The target is a helix-turn-helix transcriptional regulator from Eubacteriales.

Target sequence: MPISYKKLFVLMQEKGLTTYRIRKESILSQSTLQNLRRGDNVSTEAIATLCRILHCQPGDIMEYVDD

Starting minibinder sequence: SGLSEEEIEREYEKQARRLRKFFKRKGRKPKKKKFSPEEVRAMLSDEDKAAFEEFKELAENDDDLDAIVAEVAKKHGISVEDLEPIPYFAAF

Predicted structure:
Amino acid sequence: MPISYKKLFVLMQEKGLTTYRIRKESILSQSTLQNLRRGDNVSTEAIATLCRILHCQPGDIMEYVDD
Amino acid sequence: SGLSEEEIEREYEKQARRLRKFFKRKGRKPKKKKFSPEEVRAMLSDEDKAAFEEFKELAENDDDLDAIVAEVAKKHGISVEDLEPIPYFAAF
């Protein structure tokens, strides 16, 4: 998948937000988090949710990368 | 309804204190104030790694994380207080 979410995980670490906390609060499922980790498909709803929590824009958490 | 920045920081600090206490009892000293999943995993004993790996396996298909922590803690002879912060930081 030519989309990378490495920026998301860097930002999450900077703010102290863990994937465990996201799952415990039922904000995103484990499968969605694994897709983010692998750069696989996620819904735009998931992107919007993360942007709201992290107070950022989609370009702050995702990036197009060349194959 | 989300997580405020203050709520995120407060919970992170709470769990970090719990994890530091756990490592201190094990004779381990984290080098940095913030934990990375890789650092946490590297600091676990083989026995604590086994508990964490079972947590990961059970959590793959079940989002009731509190119940899974309780089950794994009982099975591996570790308190919930000691186990709970491990996946908080090590399960990315």

All structures and outcomes here come from computation, not from experiment.

## Round 1

Problem: What do the binder mutations Glu5Leu/Pro87Ala, in helices 1 and 5, do to the starting design?

Solution: Predicted binding is improved. Glu5 only grazes target Lys15, whereas Leu5 packs against Lys15 and His55, plausibly burying more nonpolar surface. Ala87 keeps proline's contact with target Tyr20, and binder Phe92 gains target Met12 and Thr18. Neither mutation can be credited alone. Both enter the reference, the best design so far, on which each new round is built and judged.

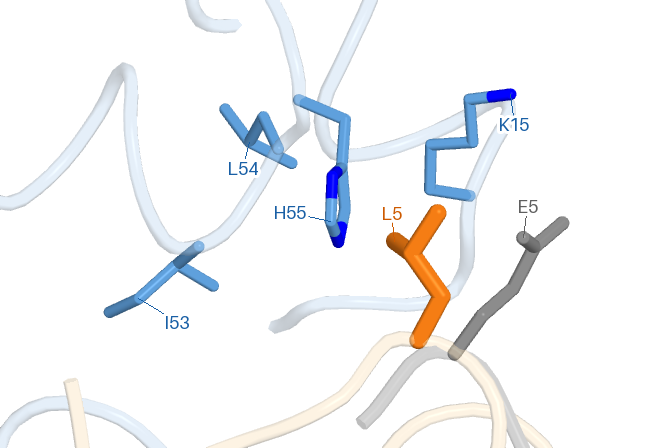
Glu5Leu near target Lys15 and His55, with the old side chain gray, the new one orange and target residues blue. The close-ups each come from a single predicted structure, whose polar contacts are dashed; the text goes by what most predictions agree on, which may be fewer bonds.

## Round 2

Problem: How does Ser1Trp/Glu60His, at the N-terminus and in helix 3, compare?

Solution: It underperforms in silico. Two marginal contacts become definite, with Trp1 lying against target Arg52 and His60 hydrogen bonding to target Gln34. However, binder Phe92 loses target Met12 and Thr18, which may outweigh these additions.

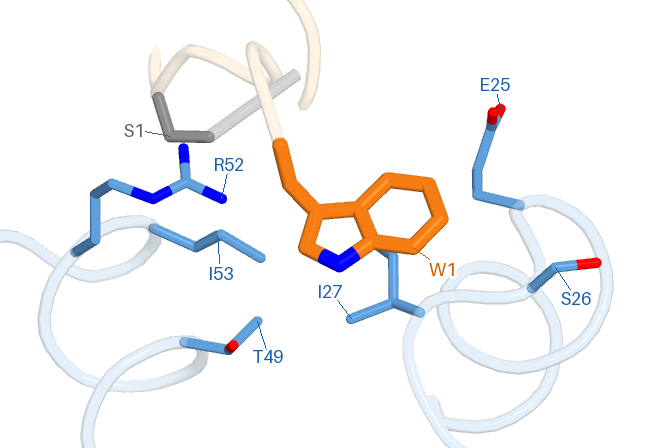
Ser1Trp near target Ile27, Arg52 and Ile53.

## Round 3

Problem: Ile8Leu exchanges isomers in helix 1. What follows?

Solution: Predicted binding is reduced. Ile8 rests on target Gly16 and Leu17, while Leu8 keeps only Leu17, and binder Phe92 loses target Phe9. The isomers share size and hydrophobic character, so the position of the branch probably matters.

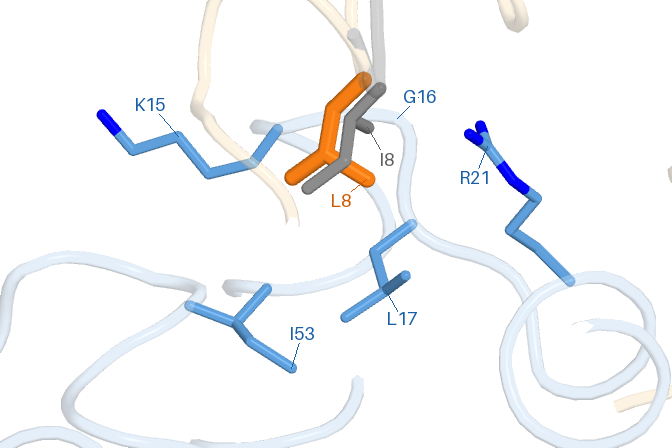
Ile8Leu beside target Gly16 and Leu17.

## Round 4

Problem: What about Leu3Trp/Glu7Tyr, in the N-terminal loop and helix 1?

Solution: The result is a large predicted loss. Trp3 retains leucine's contacts with target Arg21 and Ile27 and adds Glu25 and Ile53. Tyr7 packs against and hydrogen bonds to target Arg21, which Glu7 hardly reaches. These richer contacts do not explain the outcome.

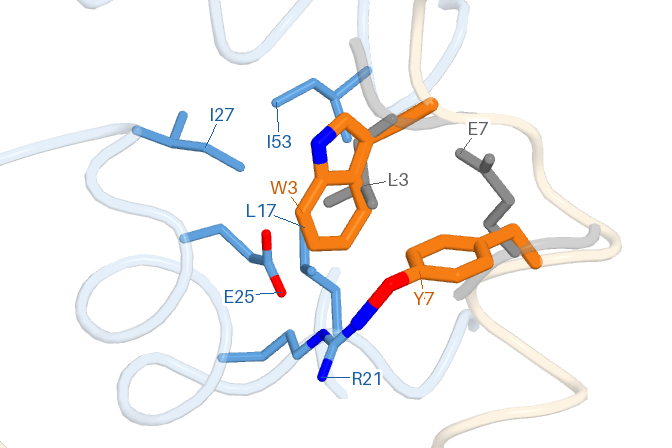
Leu3Trp/Glu7Tyr with target Arg21, Glu25, Ile27 and Ile53.

## Round 5

Problem: How does helix 1 respond to Ile8Lys?

Solution: The mutation is computed to be strongly unfavorable, and the binder can no longer be placed reliably. Isoleucine covers target Gly16 and Leu17, an uncharged patch where burying lysine's charge would probably be costly.

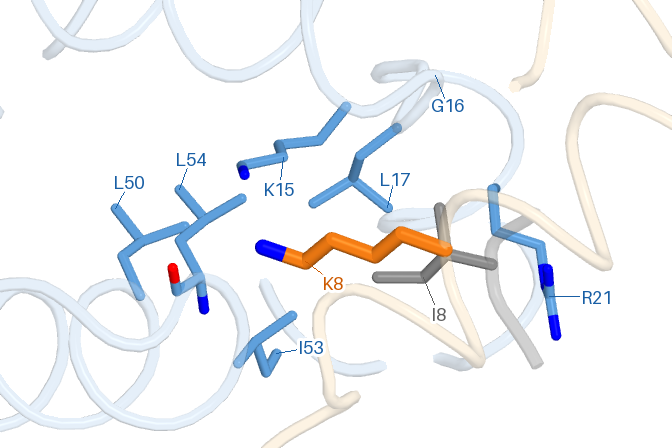
Ile8Lys, laid onto the reference's pose, near target Gly16 and Leu17.

## Round 6

Problem: What happens with Ile8Glu/Tyr12Phe, both in helix 1?

Solution: Predicted binding is greatly reduced. Both original residues contact target Gly16, but the variant yields no trustworthy arrangement to inspect. A charge at position 8 is again a suspect, although removing the Tyr12 hydroxyl may contribute.

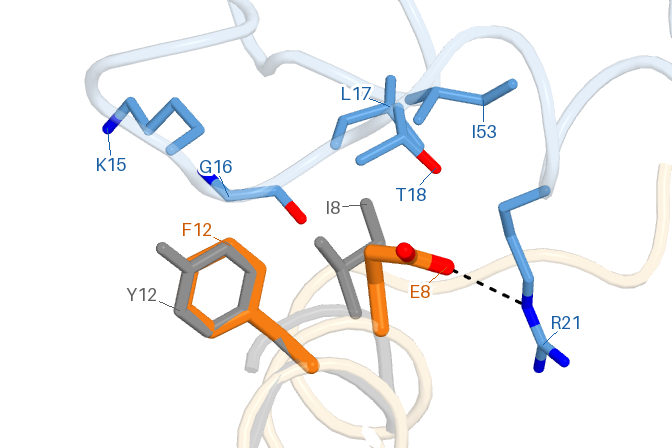
Ile8Glu/Tyr12Phe near target Gly16, Leu17 and Thr18.

## Round 7

Problem: Where does Ala91Thr/Phe92Ile, in the C-terminal loop, leave the design?

Solution: Predicted binding is essentially unchanged, so the reference stays. Position 91 remains at the fringe of the interface. Phe92's packing against target Phe9, Met12 and Thr18 gives way to backbone hydrogen bonds from Ile92 to target Thr19 and Arg37. The tail may have several comparable ways to sit.

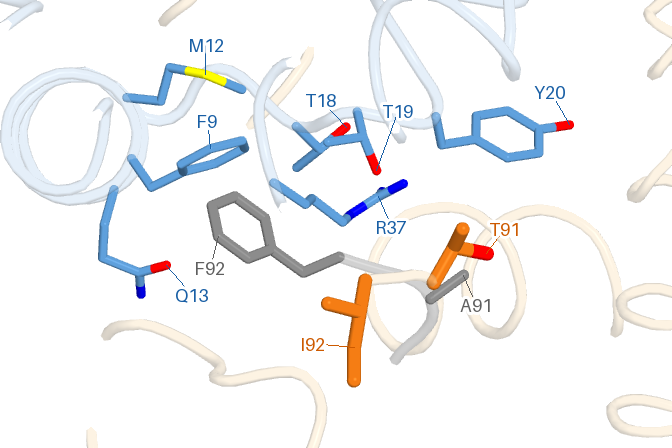
Ala91Thr/Phe92Ile with target Phe9, Met12, Thr19 and Arg37.

## Round 8

Problem: What is the effect of Ile8Trp/Glu84Leu, in helices 1 and 5?

Solution: The pair underperforms by a wide margin in silico. Trp8 keeps target Leu17 but trades Gly16 for Ile53. Position 84 exchanges a salt bridge with target Lys24 for packing against Tyr20. Nearby, binder Asp66 and Val69 gain contacts with target Tyr20, and Asp66 replaces Leu65 in packing against target Lys24. Either the bulky ring or the lost charge pair could be responsible.

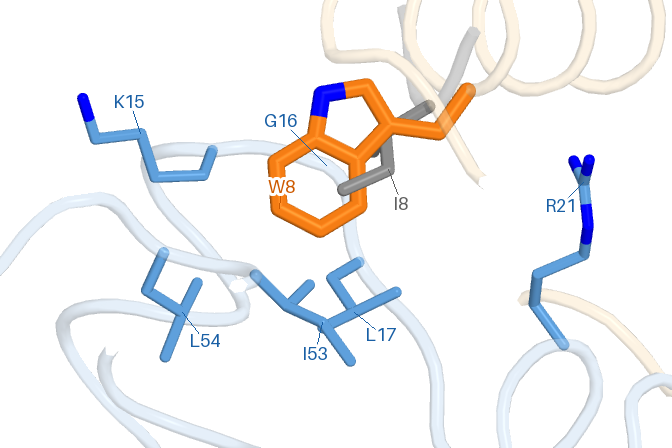
Ile8Trp beside target Gly16, Leu17 and Ile53.

## Round 9

Problem: How does Leu5Ala/Ile8Leu fare in helix 1?

Solution: It brings a large predicted loss. Ala5 gives up leucine's hold on target Lys15 and His55, and Leu8 again misses target Gly16. The drop exceeds that of Ile8Leu alone, suggesting that Leu5 supplies useful packing that a methyl group cannot.

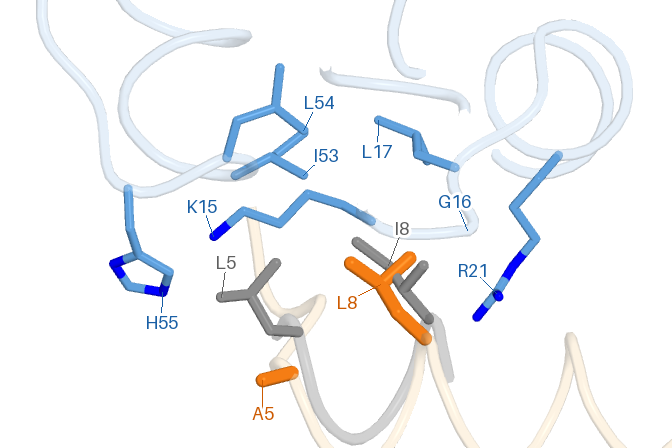
Leu5Ala/Ile8Leu with target Lys15, Gly16, Leu17 and His55.

## Round 10

Problem: Leu5Phe/Ala87Leu enlarges side chains in helices 1 and 5. With what result?

Solution: Predicted binding is sharply reduced. Phe5 keeps target His55 but shifts from Lys15 to Leu54, while Leu87 still meets target Tyr20. Binder Tyr88 gains a hydrogen bond to the target Gly16 backbone, and binder Phe92 loses target Phe9 and Met12. The added bulk may alter how the binder sits.

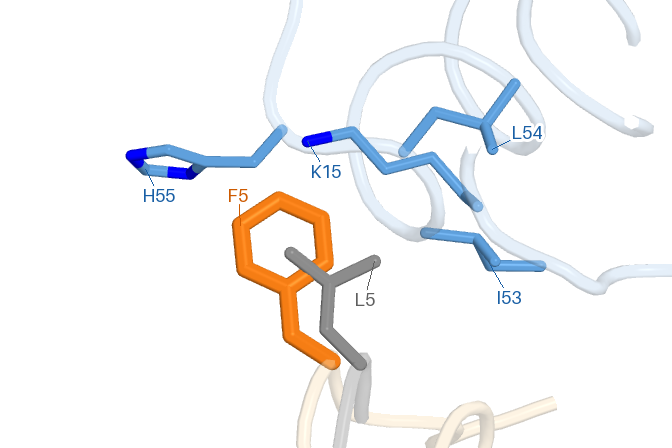
Leu5Phe near target Lys15, Leu54 and His55.

## Round 11

Problem: What should we expect from Ile8Leu/Leu65Asp, in helices 1 and 4?

Solution: The combination is computed to be highly unfavorable, with no dependable model of the complex. In the reference, Leu65 nestles against target Tyr20, Arg23 and Lys24. Since Ile8Leu alone costs less, short, charged aspartate is probably a poor substitute there, despite the basic neighbors.

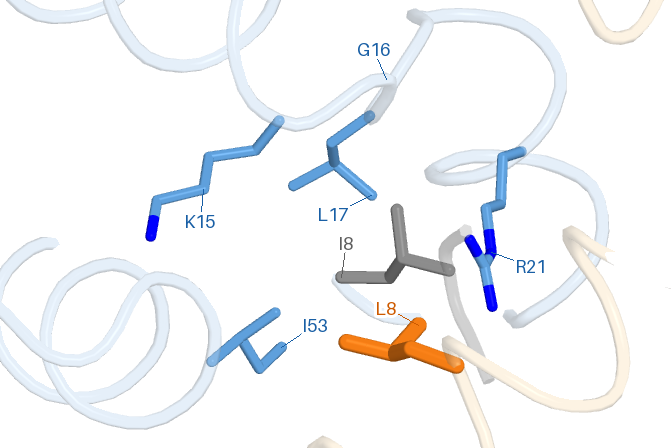
Ile8Leu near target Gly16, Leu17 and Arg21.

## Round 12

Problem: And Glu60Pro/Leu65Ile, in helices 3 and 4?

Solution: A large predicted loss follows. Ile65 keeps leucine's target partners, Tyr20, Arg23 and Lys24, and position 60 stays peripheral. Binder Asp63 loses its salt bridge to target Arg23, while binder Phe92 trades target Phe9 for Leu17. Proline, lacking a backbone NH, may distort helix 3, but its effect is not isolated.

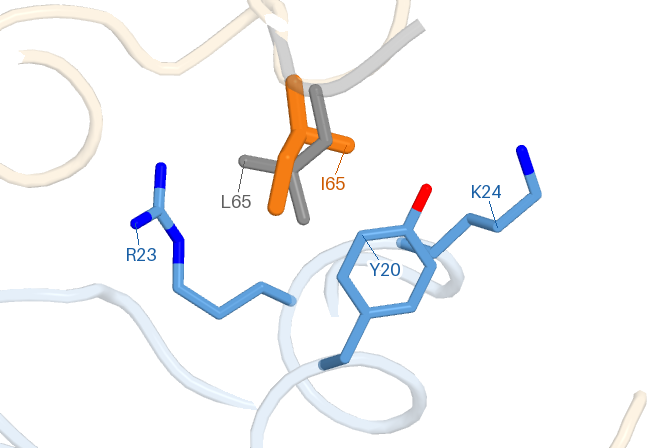
Leu65Ile beside target Tyr20, Arg23 and Lys24.

## Round 13

Problem: Lys34Arg swaps basic residues in a binder loop. What follows?

Solution: It outperforms in silico and becomes the reference. Both residues hydrogen bond to the target Glu14 backbone, though arginine's guanidinium may offer better geometry. Elsewhere, binder Tyr88 gains a backbone hydrogen bond to target Thr18 and binder Phe92 leaves target Met12 and Thr18, so the cause need not be local.

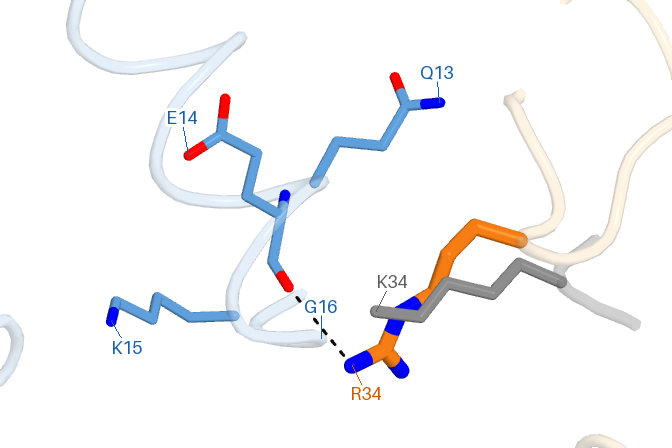
Lys34Arg near target Gln13, Glu14 and Lys15.

## Round 14

Problem: How does Lys56Val/Ala91Tyr, in helix 3 and the tail, compare?

Solution: It is computed to be about neutral and is not kept. Neither residue at position 56 engages the target steadily. Tyr91 retains alanine's backbone hydrogen bond to target Thr19, adding packing with Tyr20 and hydrogen bonds to Arg23 and Gln30. Binder Phe92 loses target Thr19, possibly offsetting these.

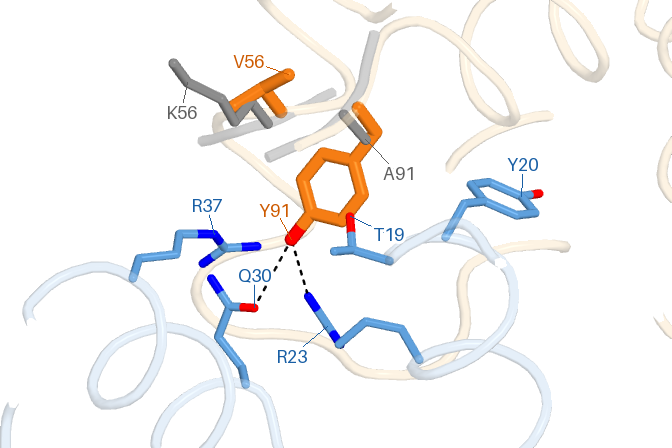
Lys56Val/Ala91Tyr with target Thr19, Tyr20, Arg23 and Gln30.

## Round 15

Problem: What does Ile8Val, one carbon smaller, do in helix 1?

Solution: Predicted binding is reduced. Valine still touches target Gly16 and Leu17, but presumably fills the space less completely. Binder Leu3 gains target Ile53, while binder Arg34 loses its hydrogen bond to target Glu14.

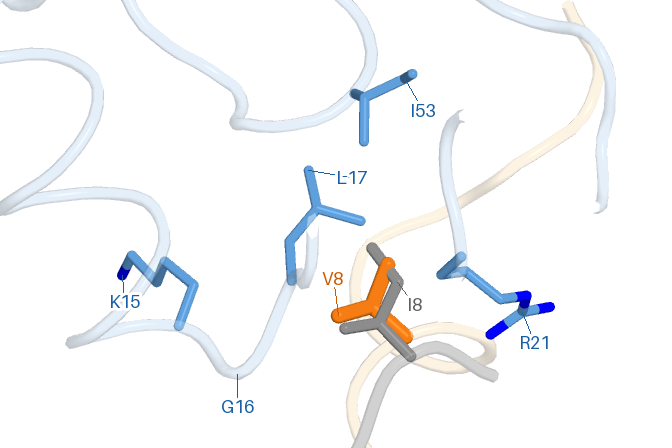
Ile8Val beside target Gly16, Leu17 and Ile53.

## Round 16

Problem: What comes of the loop mutations Leu3Val/Phe35Pro?

Solution: They underperform severely in silico. Leu3 lies against target Arg21, which the shorter valine only brushes. Position 35 skims target Gln13 before and after. Lost packing could be the cause, as could proline constraining the loop next to binder Arg34.

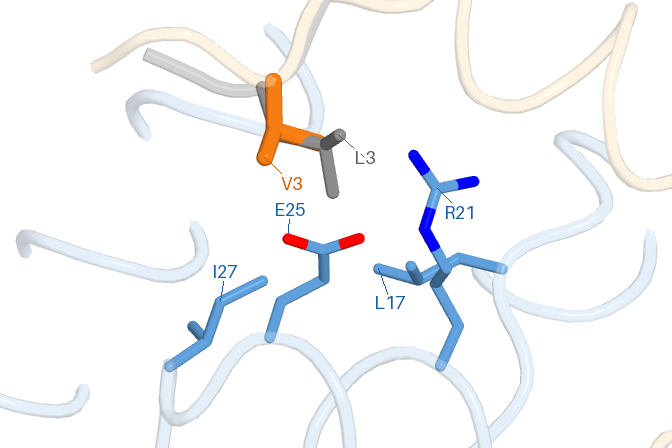
Leu3Val near target Arg21, Glu25 and Ile27.

## Round 17

Problem: Ser1Tyr/Asp62Trp puts aromatics at two loop positions. How does it fare?

Solution: Predicted binding is about unchanged, and the reference stands. Tyr1 settles against target Ile27 and Arg52, which serine scarcely reaches. Trp62 preserves the backbone hydrogen bond to target Arg23. Binder Phe35 and Phe92 gain target Gln13 and Tyr20, respectively, while binder Leu3 and Glu60 lose target Arg21 and Gln30, perhaps an even trade.

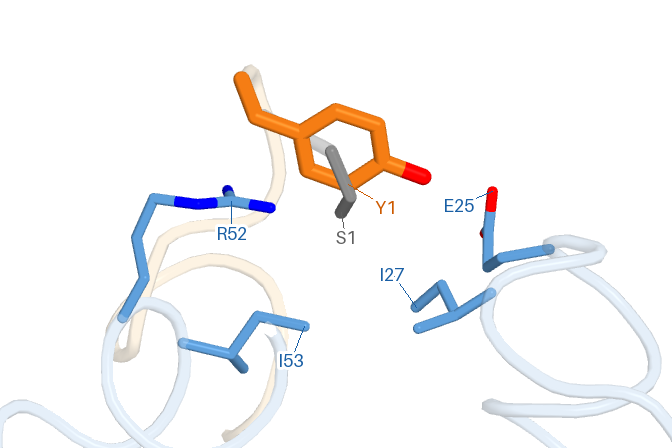
Ser1Tyr near target Ile27 and Arg52.

## Round 18

Problem: What does the tail mutation Ala91Tyr do alone?

Solution: There is no clear predicted gain or loss, so alanine stays. Tyr91 again keeps the backbone bond to target Thr19 and adds Tyr20, Arg23 and Gln30. Binder Phe92 loses target Thr19, and binder Phe35 gains a backbone hydrogen bond to target Gln13. The match with round 14 suggests that Lys56Val matters little.

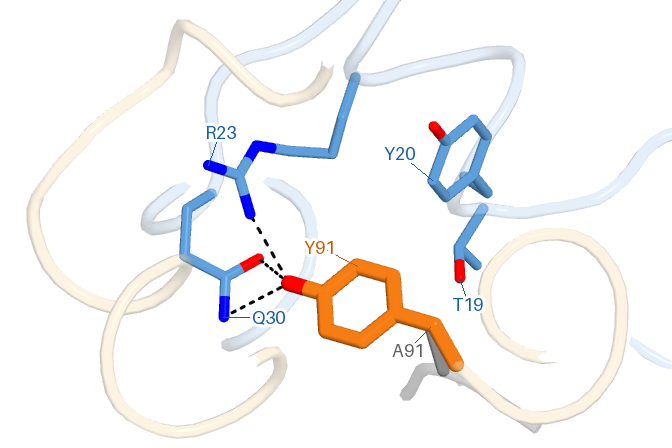
Ala91Tyr with target Thr19, Tyr20, Arg23 and Gln30.

## What the predictions favor

The best design comes from round 13. It carries Glu5Leu/Lys34Arg/Pro87Ala and far outperforms the start in silico, with a confidently modelled interface.

Final sequence: SGLSLEEIEREYEKQARRLRKFFKRKGRKPKKKRFSPEEVRAMLSDEDKAAFEEFKELAENDDDLDAIVAEVAKKHGISVEDLEPIAYFAAF

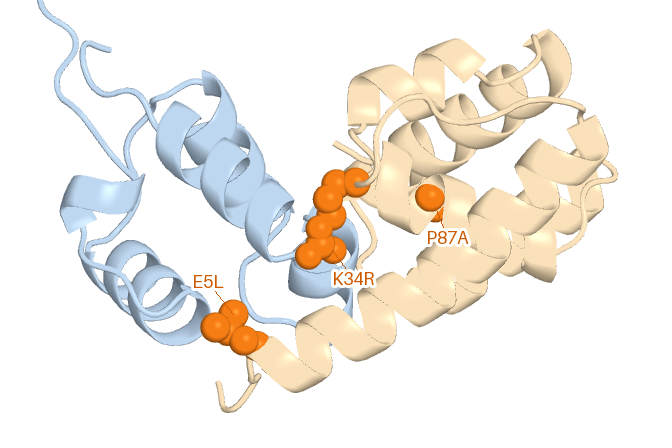
The final complex, with the target pale blue, the binder pale orange and the Glu5Leu/Lys34Arg/Pro87Ala side chains as orange spheres.

Near the binder's N-terminus, the predictions favor closely fitted aliphatic side chains: Leu5 against target Lys15 and His55, Ile8 over target Gly16 and Leu17, and probably Leu3 beside target Arg21. Position 8 appears especially selective, since even leucine and valine reduce predicted binding.

Around target Tyr20, Arg23 and Lys24, the favored design combines packing with complementary charge. Binder Phe55, Leu65, Ala87 and Tyr88 surround target Tyr20. Binder Asp63 pairs with target Arg23, and binder Asp66 and Glu84 with target Lys24, although none of these positions is tested alone. At binder position 34, arginine is preferred to lysine opposite the target Glu14 backbone.

The predictions argue against charge at position 8 and, on the evidence of paired mutations, against resizing Leu3 or Leu5, replacing Leu65 or Glu84, and putting proline at 35 or 60. The tail is more tolerant, but extra aromatic contacts at either end bring no predicted gain. They favor a binder that fits the nonpolar patches closely and keeps its salt bridges.